Interviewer: The target is the bacterial protein AzlB, with this sequence: MDISVSLLDKKDLALLRYLQQDGRVSSLKLSQDLDVSPASAWRRLKRLEDEAFIEGYQAVVNRRKVGFGVMAFVRLVCSQHSEAATRDFEDRINANPYVLSCHNITGEADFLLQVVARDLDHYSLFIEKELRKLPGILSINSSISLREVKKTHPLPV

The starting minibinder is: RSLFDILRELVRRFAKDPAARKKYLEVLDEFEAEFEEDGDEDESEMAEFLRFFLEYVAAYEEELRQ

Co-folded model of the target and the binder:
Amino acid sequence: MDISVSLLDKKDLALLRYLQQDGRVSSLKLSQDLDVSPASAWRRLKRLEDEAFIEGYQAVVNRRKVGFGVMAFVRLVCSQHSEAATRDFEDRINANPYVLSCHNITGEADFLLQVVARDLDHYSLFIEKELRKLPGILSINSSISLREVKKTHPLPV
Amino acid sequence: RSLFDILRELVRRFAKDPAARKKYLEVLDEFEAEFEEDGDEDESEMAEFLRFFLEYVAAYEEELRQ
Repeated sequence: MDISVSLLDKKDLALLRYLQQDGRVSSLKLSQDLDVSPASAWRRLKRLEDEAFIEGYQAVVNRRKVGFGVMAFVRLVCSQHSEAATRDFEDRINANPYVLSCHNITGEADFLLQVVARDLDHYSLFIEKELRKLPGILSINSSISLREVKKTHPLPV
Repeated sequence: RSLFDILRELVRRFAKDPAARKKYLEVLDEFEAEFEEDGDEDESEMAEFLRFFLEYVAAYEEELRQ
């Protein structure tokens, strides 16, 4: 059973699959491959955008070529769970451009961060200046990505 | 004089292949009907339509050259 059966039809799902592979696909190719008129393709695309099934379009940038030689995954264990302390932590993380993602996770750690840095010196400074200075941090467990075996895969709609 | 009337005039004048010309005019008719059914003309929506239509024509013309 499709999770979104009441909101998306088969052609909507095909459109999402197409755009996740190439966000610059031509409107002609969309019309032809989906077997819909150009107006139908446009209306479907607009609805998917307006209803936030498509949250945006972004270039996928090669981090090493633009100078981010280090990628790391950081697990944080926190001593405090007050709403105020958590909000302050999250605000600081959201403001930091070197943190690509942050998840409140299950298990022994409280947060899992994905972090980029230019080199190991930059990464070390990030740990010392940005993470160790946060109140309530009990431990920081850093794992530097050595090889990206699989990059982010499109959602299997 | 609507944007669609202007676009039809341009298609008739500059789309040389008769089958392509017919298809572009049919697409314009279909789009015009969509906007009339909505009962609303939004400048942003018209700009998005124009970009989409011109991209469609450009891709089709490139296929004709090949």

Designer: Every structure here is computed, and every effect on binding is a prediction from those models, not a measurement.

Interviewer: The first trial edits the binder with F35→W/D38→P/A59→W. What happens?

Designer: It ranks worse. These edits put tryptophans in helices 2 and 3 and a proline in the loop between them. Neither version docks convincingly, so contacts can't explain the drop.

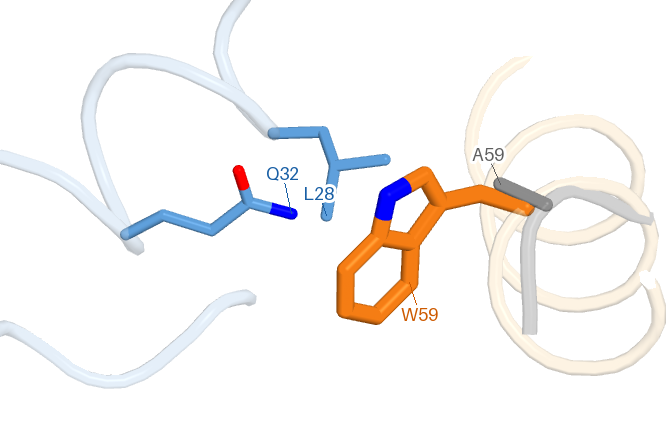
A59→W near target L28 and Q32, with the old binder overlaid on the new pose; old side chains are gray, new ones orange and target residues blue. The close-ups each come from a single predicted structure, whose polar contacts are dashed; some don't hold up in repeat predictions, and the text doesn't count them.

Interviewer: And E41→Y/E43→A/E55→D, again from the start?

Designer: Predicted binding is improved, and this becomes the running best. A credible complex appears, with D55 in helix 3 hydrogen-bonding to target S27 and its backbone while resting against S26. Neither Y41 in the loop nor A43 in helix 3 makes a lasting contact. The short aspartate may anchor the helix, but all three edits share the credit.

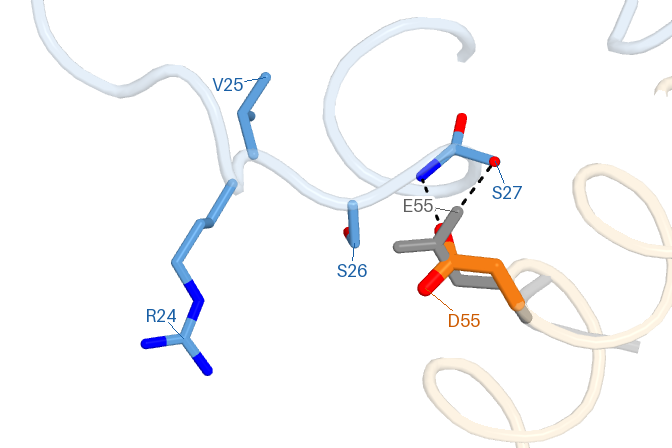
E55→D beside target R24, V25, S26 and S27.

Interviewer: What about E30→L/F35→I, in helix 2?

Designer: Predicted affinity falls, and the pose becomes uncertain. In the running best, E30 hydrogen-bonds to target S37 and F35 lies against target W42. Leucine can't make that bond and isoleucine has no ring, so either loss could matter.

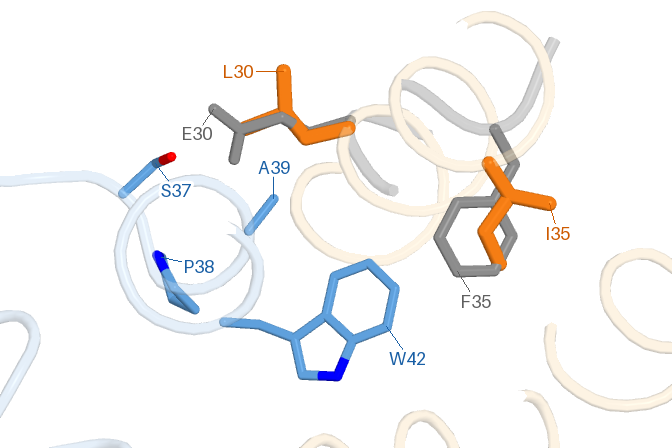
E30→L/F35→I with target S37, P38, A39 and W42.

Interviewer: How does F31→M/E34→K/F52→V fare?

Designer: It ranks far worse, with no reliable placement. F31 normally covers target P38, A39 and W42, while F52 in helix 3 nestles among S27, P38, A41, W42 and L45. Both rings go, and lysine puts a positive charge where E34 forms a salt bridge with target R43. The effects can't be separated.

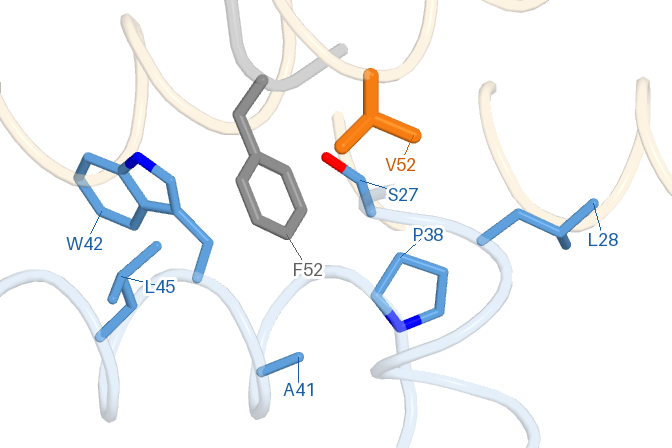
F52→V overlaid on the earlier pose, with target S27, L28, P38, A41, W42 and L45.

Interviewer: And F31→Y by itself?

Designer: That is expected to be a weaker binder, and it no longer docks clearly. Tyrosine adds only a hydroxyl, which suggests that the nonpolar patch of target P38, A39 and W42 accommodates a polar group poorly.

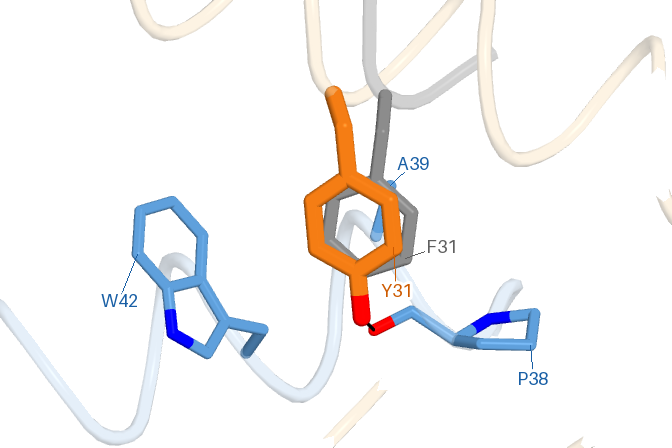
F31→Y beside target P38, A39 and W42.

Interviewer: Next is F49→M, in helix 3.

Designer: Predicted affinity rises, so the edit is kept. Both side chains lean on target W42. Flexible methionine may fit that ring more comfortably, though the contacts show no difference.

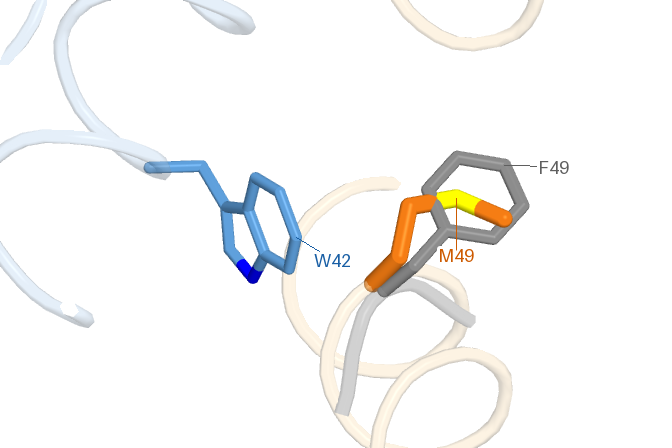
F49→M beside target W42.

Interviewer: What does F52→P do?

Designer: Predicted binding is greatly reduced, and the model finds no dependable pose. Proline removes the ring that reaches target P38, A41, W42 and L45. It may also distort helix 3 just where the binder's backbone hydrogen-bonds to target S27.

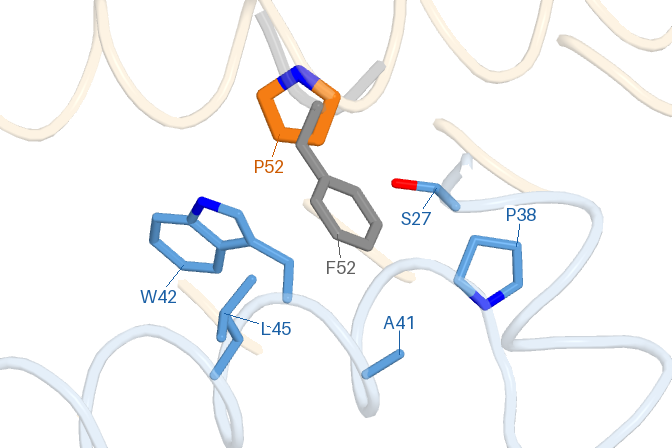
F52→P with target S27, P38, A41, W42 and L45.

Interviewer: And F31→Q?

Designer: It ranks far worse, again without a clear pose. Glutamine offers a polar amide to target P38, A39 and W42. Taken with the tyrosine result, this suggests the patch prefers a wholly nonpolar ring.

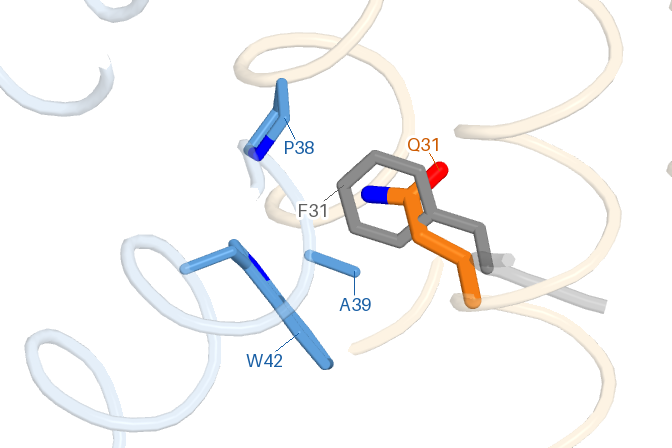
F31→Q beside target P38, A39 and W42.

Interviewer: What comes of E34→Y/M49→L/D55→S?

Designer: Predicted affinity falls sharply, and the docking is unresolved. Tyrosine gives up the salt bridge to target R43, leucine changes the shape facing W42, and serine may be too short to reproduce the hydrogen bonds from D55 to target S27. No single edit can be blamed.

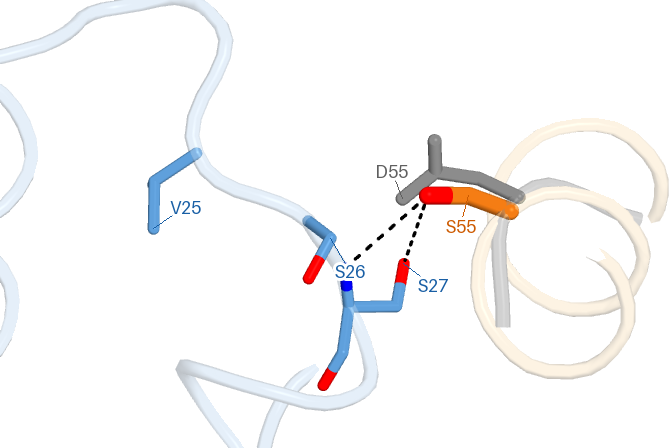
D55→S near target V25, S26 and S27.

Interviewer: How about E34→A/M49→V/E63→Y?

Designer: This ranks worse, although the pose holds. A34 loses the salt bridge and only grazes target R43. V49 still meets W42, but Y63 in helix 3 hardly reaches target L28, which E63 rests against. Binder D55 also stops packing against S27. The interface seems to loosen in several places.

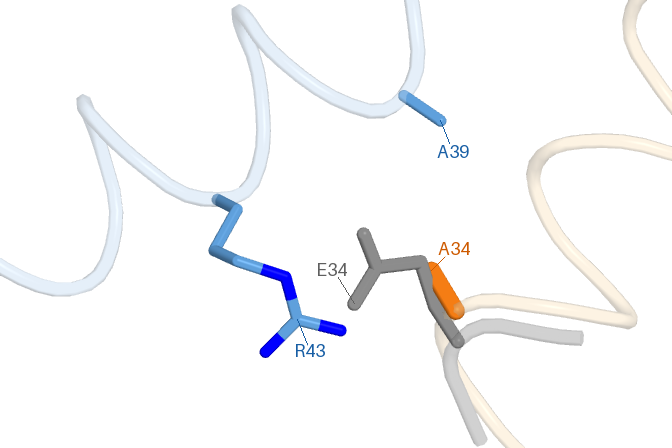
E34→A near target A39 and R43.

Interviewer: Then F52→H/Y56→R?

Designer: Expect a much weaker binder, with no trustworthy pose. Y56 sits a helical turn from F52, against target S27, L28 and P38. Together the edits put a polar ring and a positive charge on a largely hydrophobic surface, which probably suits it badly.

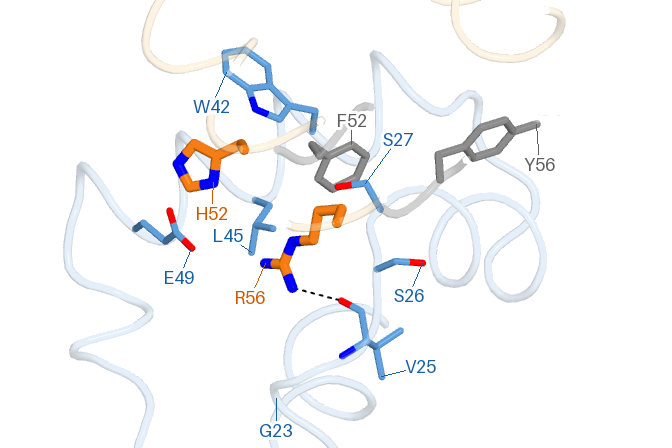
F52→H/Y56→R with target residues including S27, W42, L45 and E49.

Interviewer: What about E45→D, in helix 3?

Designer: It ranks better and is carried forward. Aspartate preserves the packing and salt bridge with target K46. Binder Y41 now also touches that lysine, while binder E48 loses its own salt bridge to it. The shorter acid may hold K46 in a more favorable position.

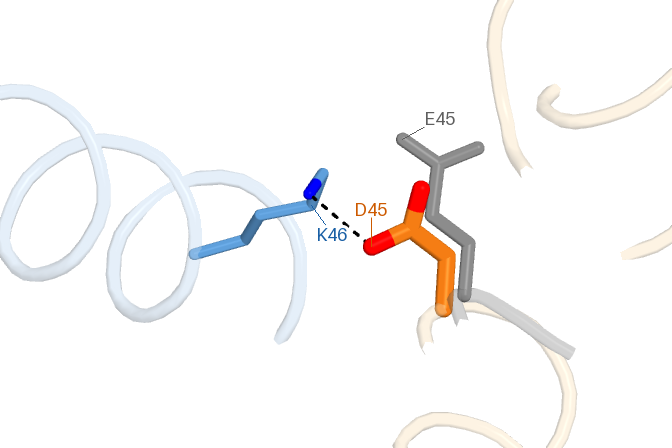
E45→D beside target K46.

Interviewer: And Y41→Q/Y56→D/E63→S?

Designer: Predicted binding is heavily reduced, and the placement becomes doubtful. In the running best, Y41 lies against target W42 and K46, Y56 against S27, L28 and P38, and E63 against L28. All become smaller and polar or charged, so lost packing is a plausible cause.

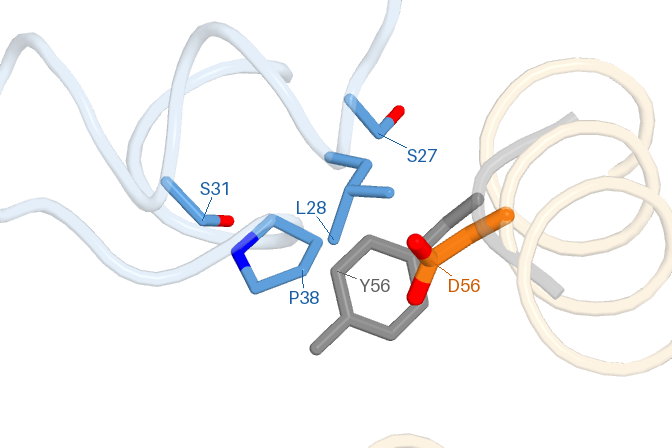
Y56→D with target S27, L28, S31 and P38.

Interviewer: How does E30→D/E48→S turn out?

Designer: Predicted affinity rises, giving a new running best. D30 loses the hydrogen bond to target S37 and just brushes S37 and A39. In helix 3, serine removes a negative charge close to target E49 and gains a hydrogen bond to W42. Relieved repulsion and the new bond could explain the gain, but neither edit is tried alone.

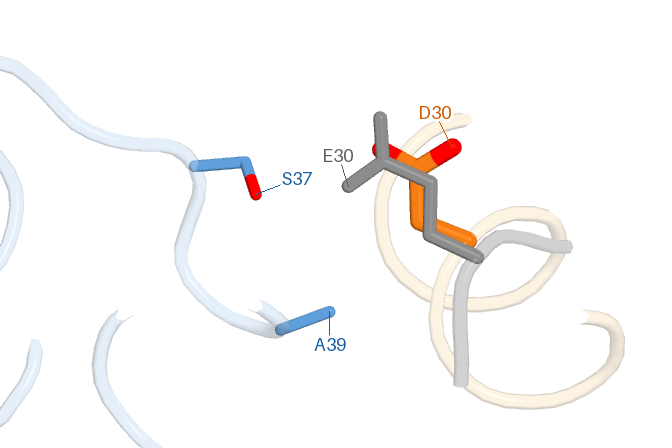
E30→D near target S37 and A39.

Interviewer: What happens with A59→V?

Designer: It ranks worse. Valine keeps alanine's contact with target L28 and adds S26, but binder E63 loses touch with L28. A larger side chain may crowd this end of helix 3, and valine is also less suited to helices.

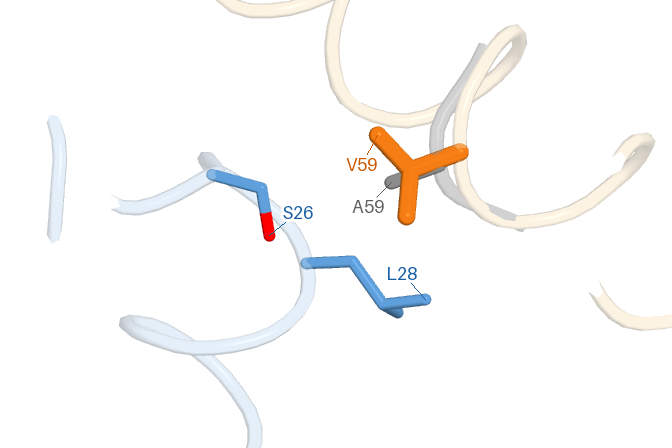
A59→V beside target S26 and L28.

Interviewer: And E34→L/A58→R/E63→M?

Designer: This is expected to be a stronger binder, and all three edits stay. L34 gives up the salt bridge but packs against both target R43 and W42, and binder D45 now meets W42 too. In helix 3, R58 skims target S26 where alanine has no lasting contact, and M63 only brushes L28 and Q32. Better enclosure of W42 may be the reason, though leucine's share isn't isolated.

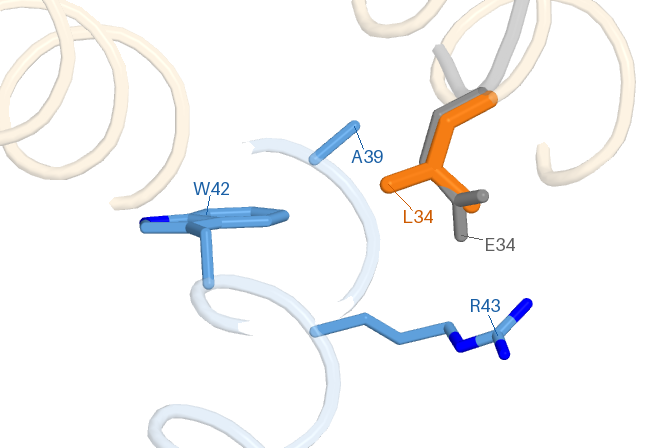
E34→L with target A39, W42 and R43.

Interviewer: What does F52→E do?

Designer: Predicted binding is reduced. The pose survives, but glutamate keeps only W42, losing target S27, P38, A41 and L45. Binder F35 leaves W42 and D55 loses its hydrogen bond to the S27 side chain. New packing of binder L34 on A39 and S48 on W42 doesn't compensate. Like the other replacements here, it suggests this spot needs a large hydrophobic ring.

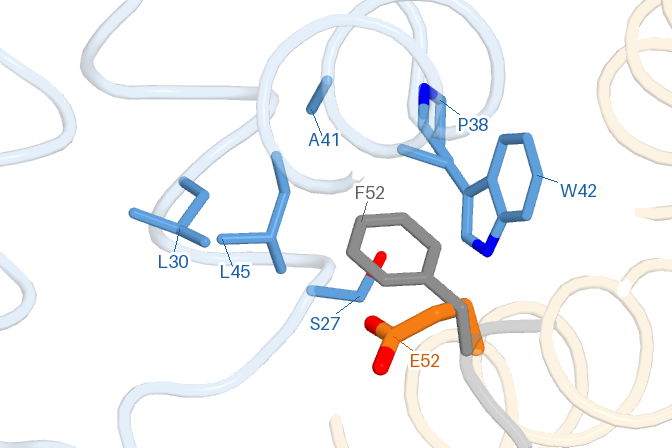
F52→E with target S27, L30, P38, A41, W42 and L45.

Interviewer: Which design is best overall?

Designer: The one carrying E30→D/E34→L/E41→Y/E43→A/E45→D/E48→S/F49→M/E55→D/A58→R/E63→M. It ranks far better than the start and has a confidently predicted interface. Its sequence is: RSLFDILRELVRRFAKDPAARKKYLEVLDDFEALFEEDGDYDASDMASMLRFFLDYVRAYEEMLRQ

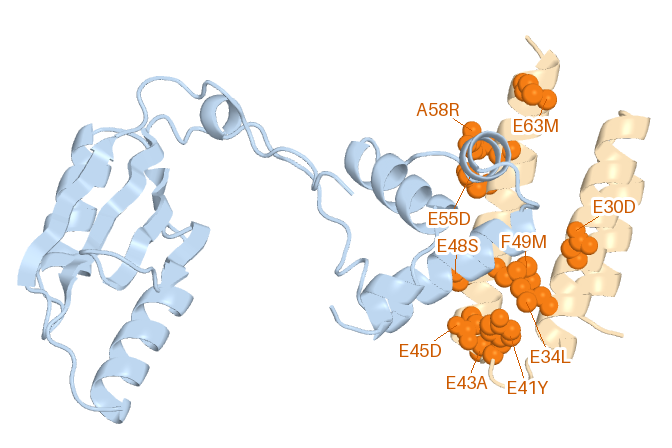
The final complex, with the target pale blue, the binder pale orange and side chains that differ from the start as orange spheres.

Interviewer: So what does this target want from a binder?

Designer: The predictions favor hydrophobic cover for target P38 and W42. Phenylalanines at binder positions 31 and 52 are central. L34, F35, Y41 and M49 surround W42, while V27 and Y56 meet P38. Target L28 is covered by Y56, Y60 and a small alanine at 59.

Around that core, they favor short polar side chains: D55 bonding to target S27, D45 pairing with K46, and neutral S48 bonding to W42. They disfavor polar replacements at 31 and 52, proline at 52 and valine at 59. With less certainty, because those edits come in groups, they also argue against a charge at 56 or an acid at 48, beside target E49.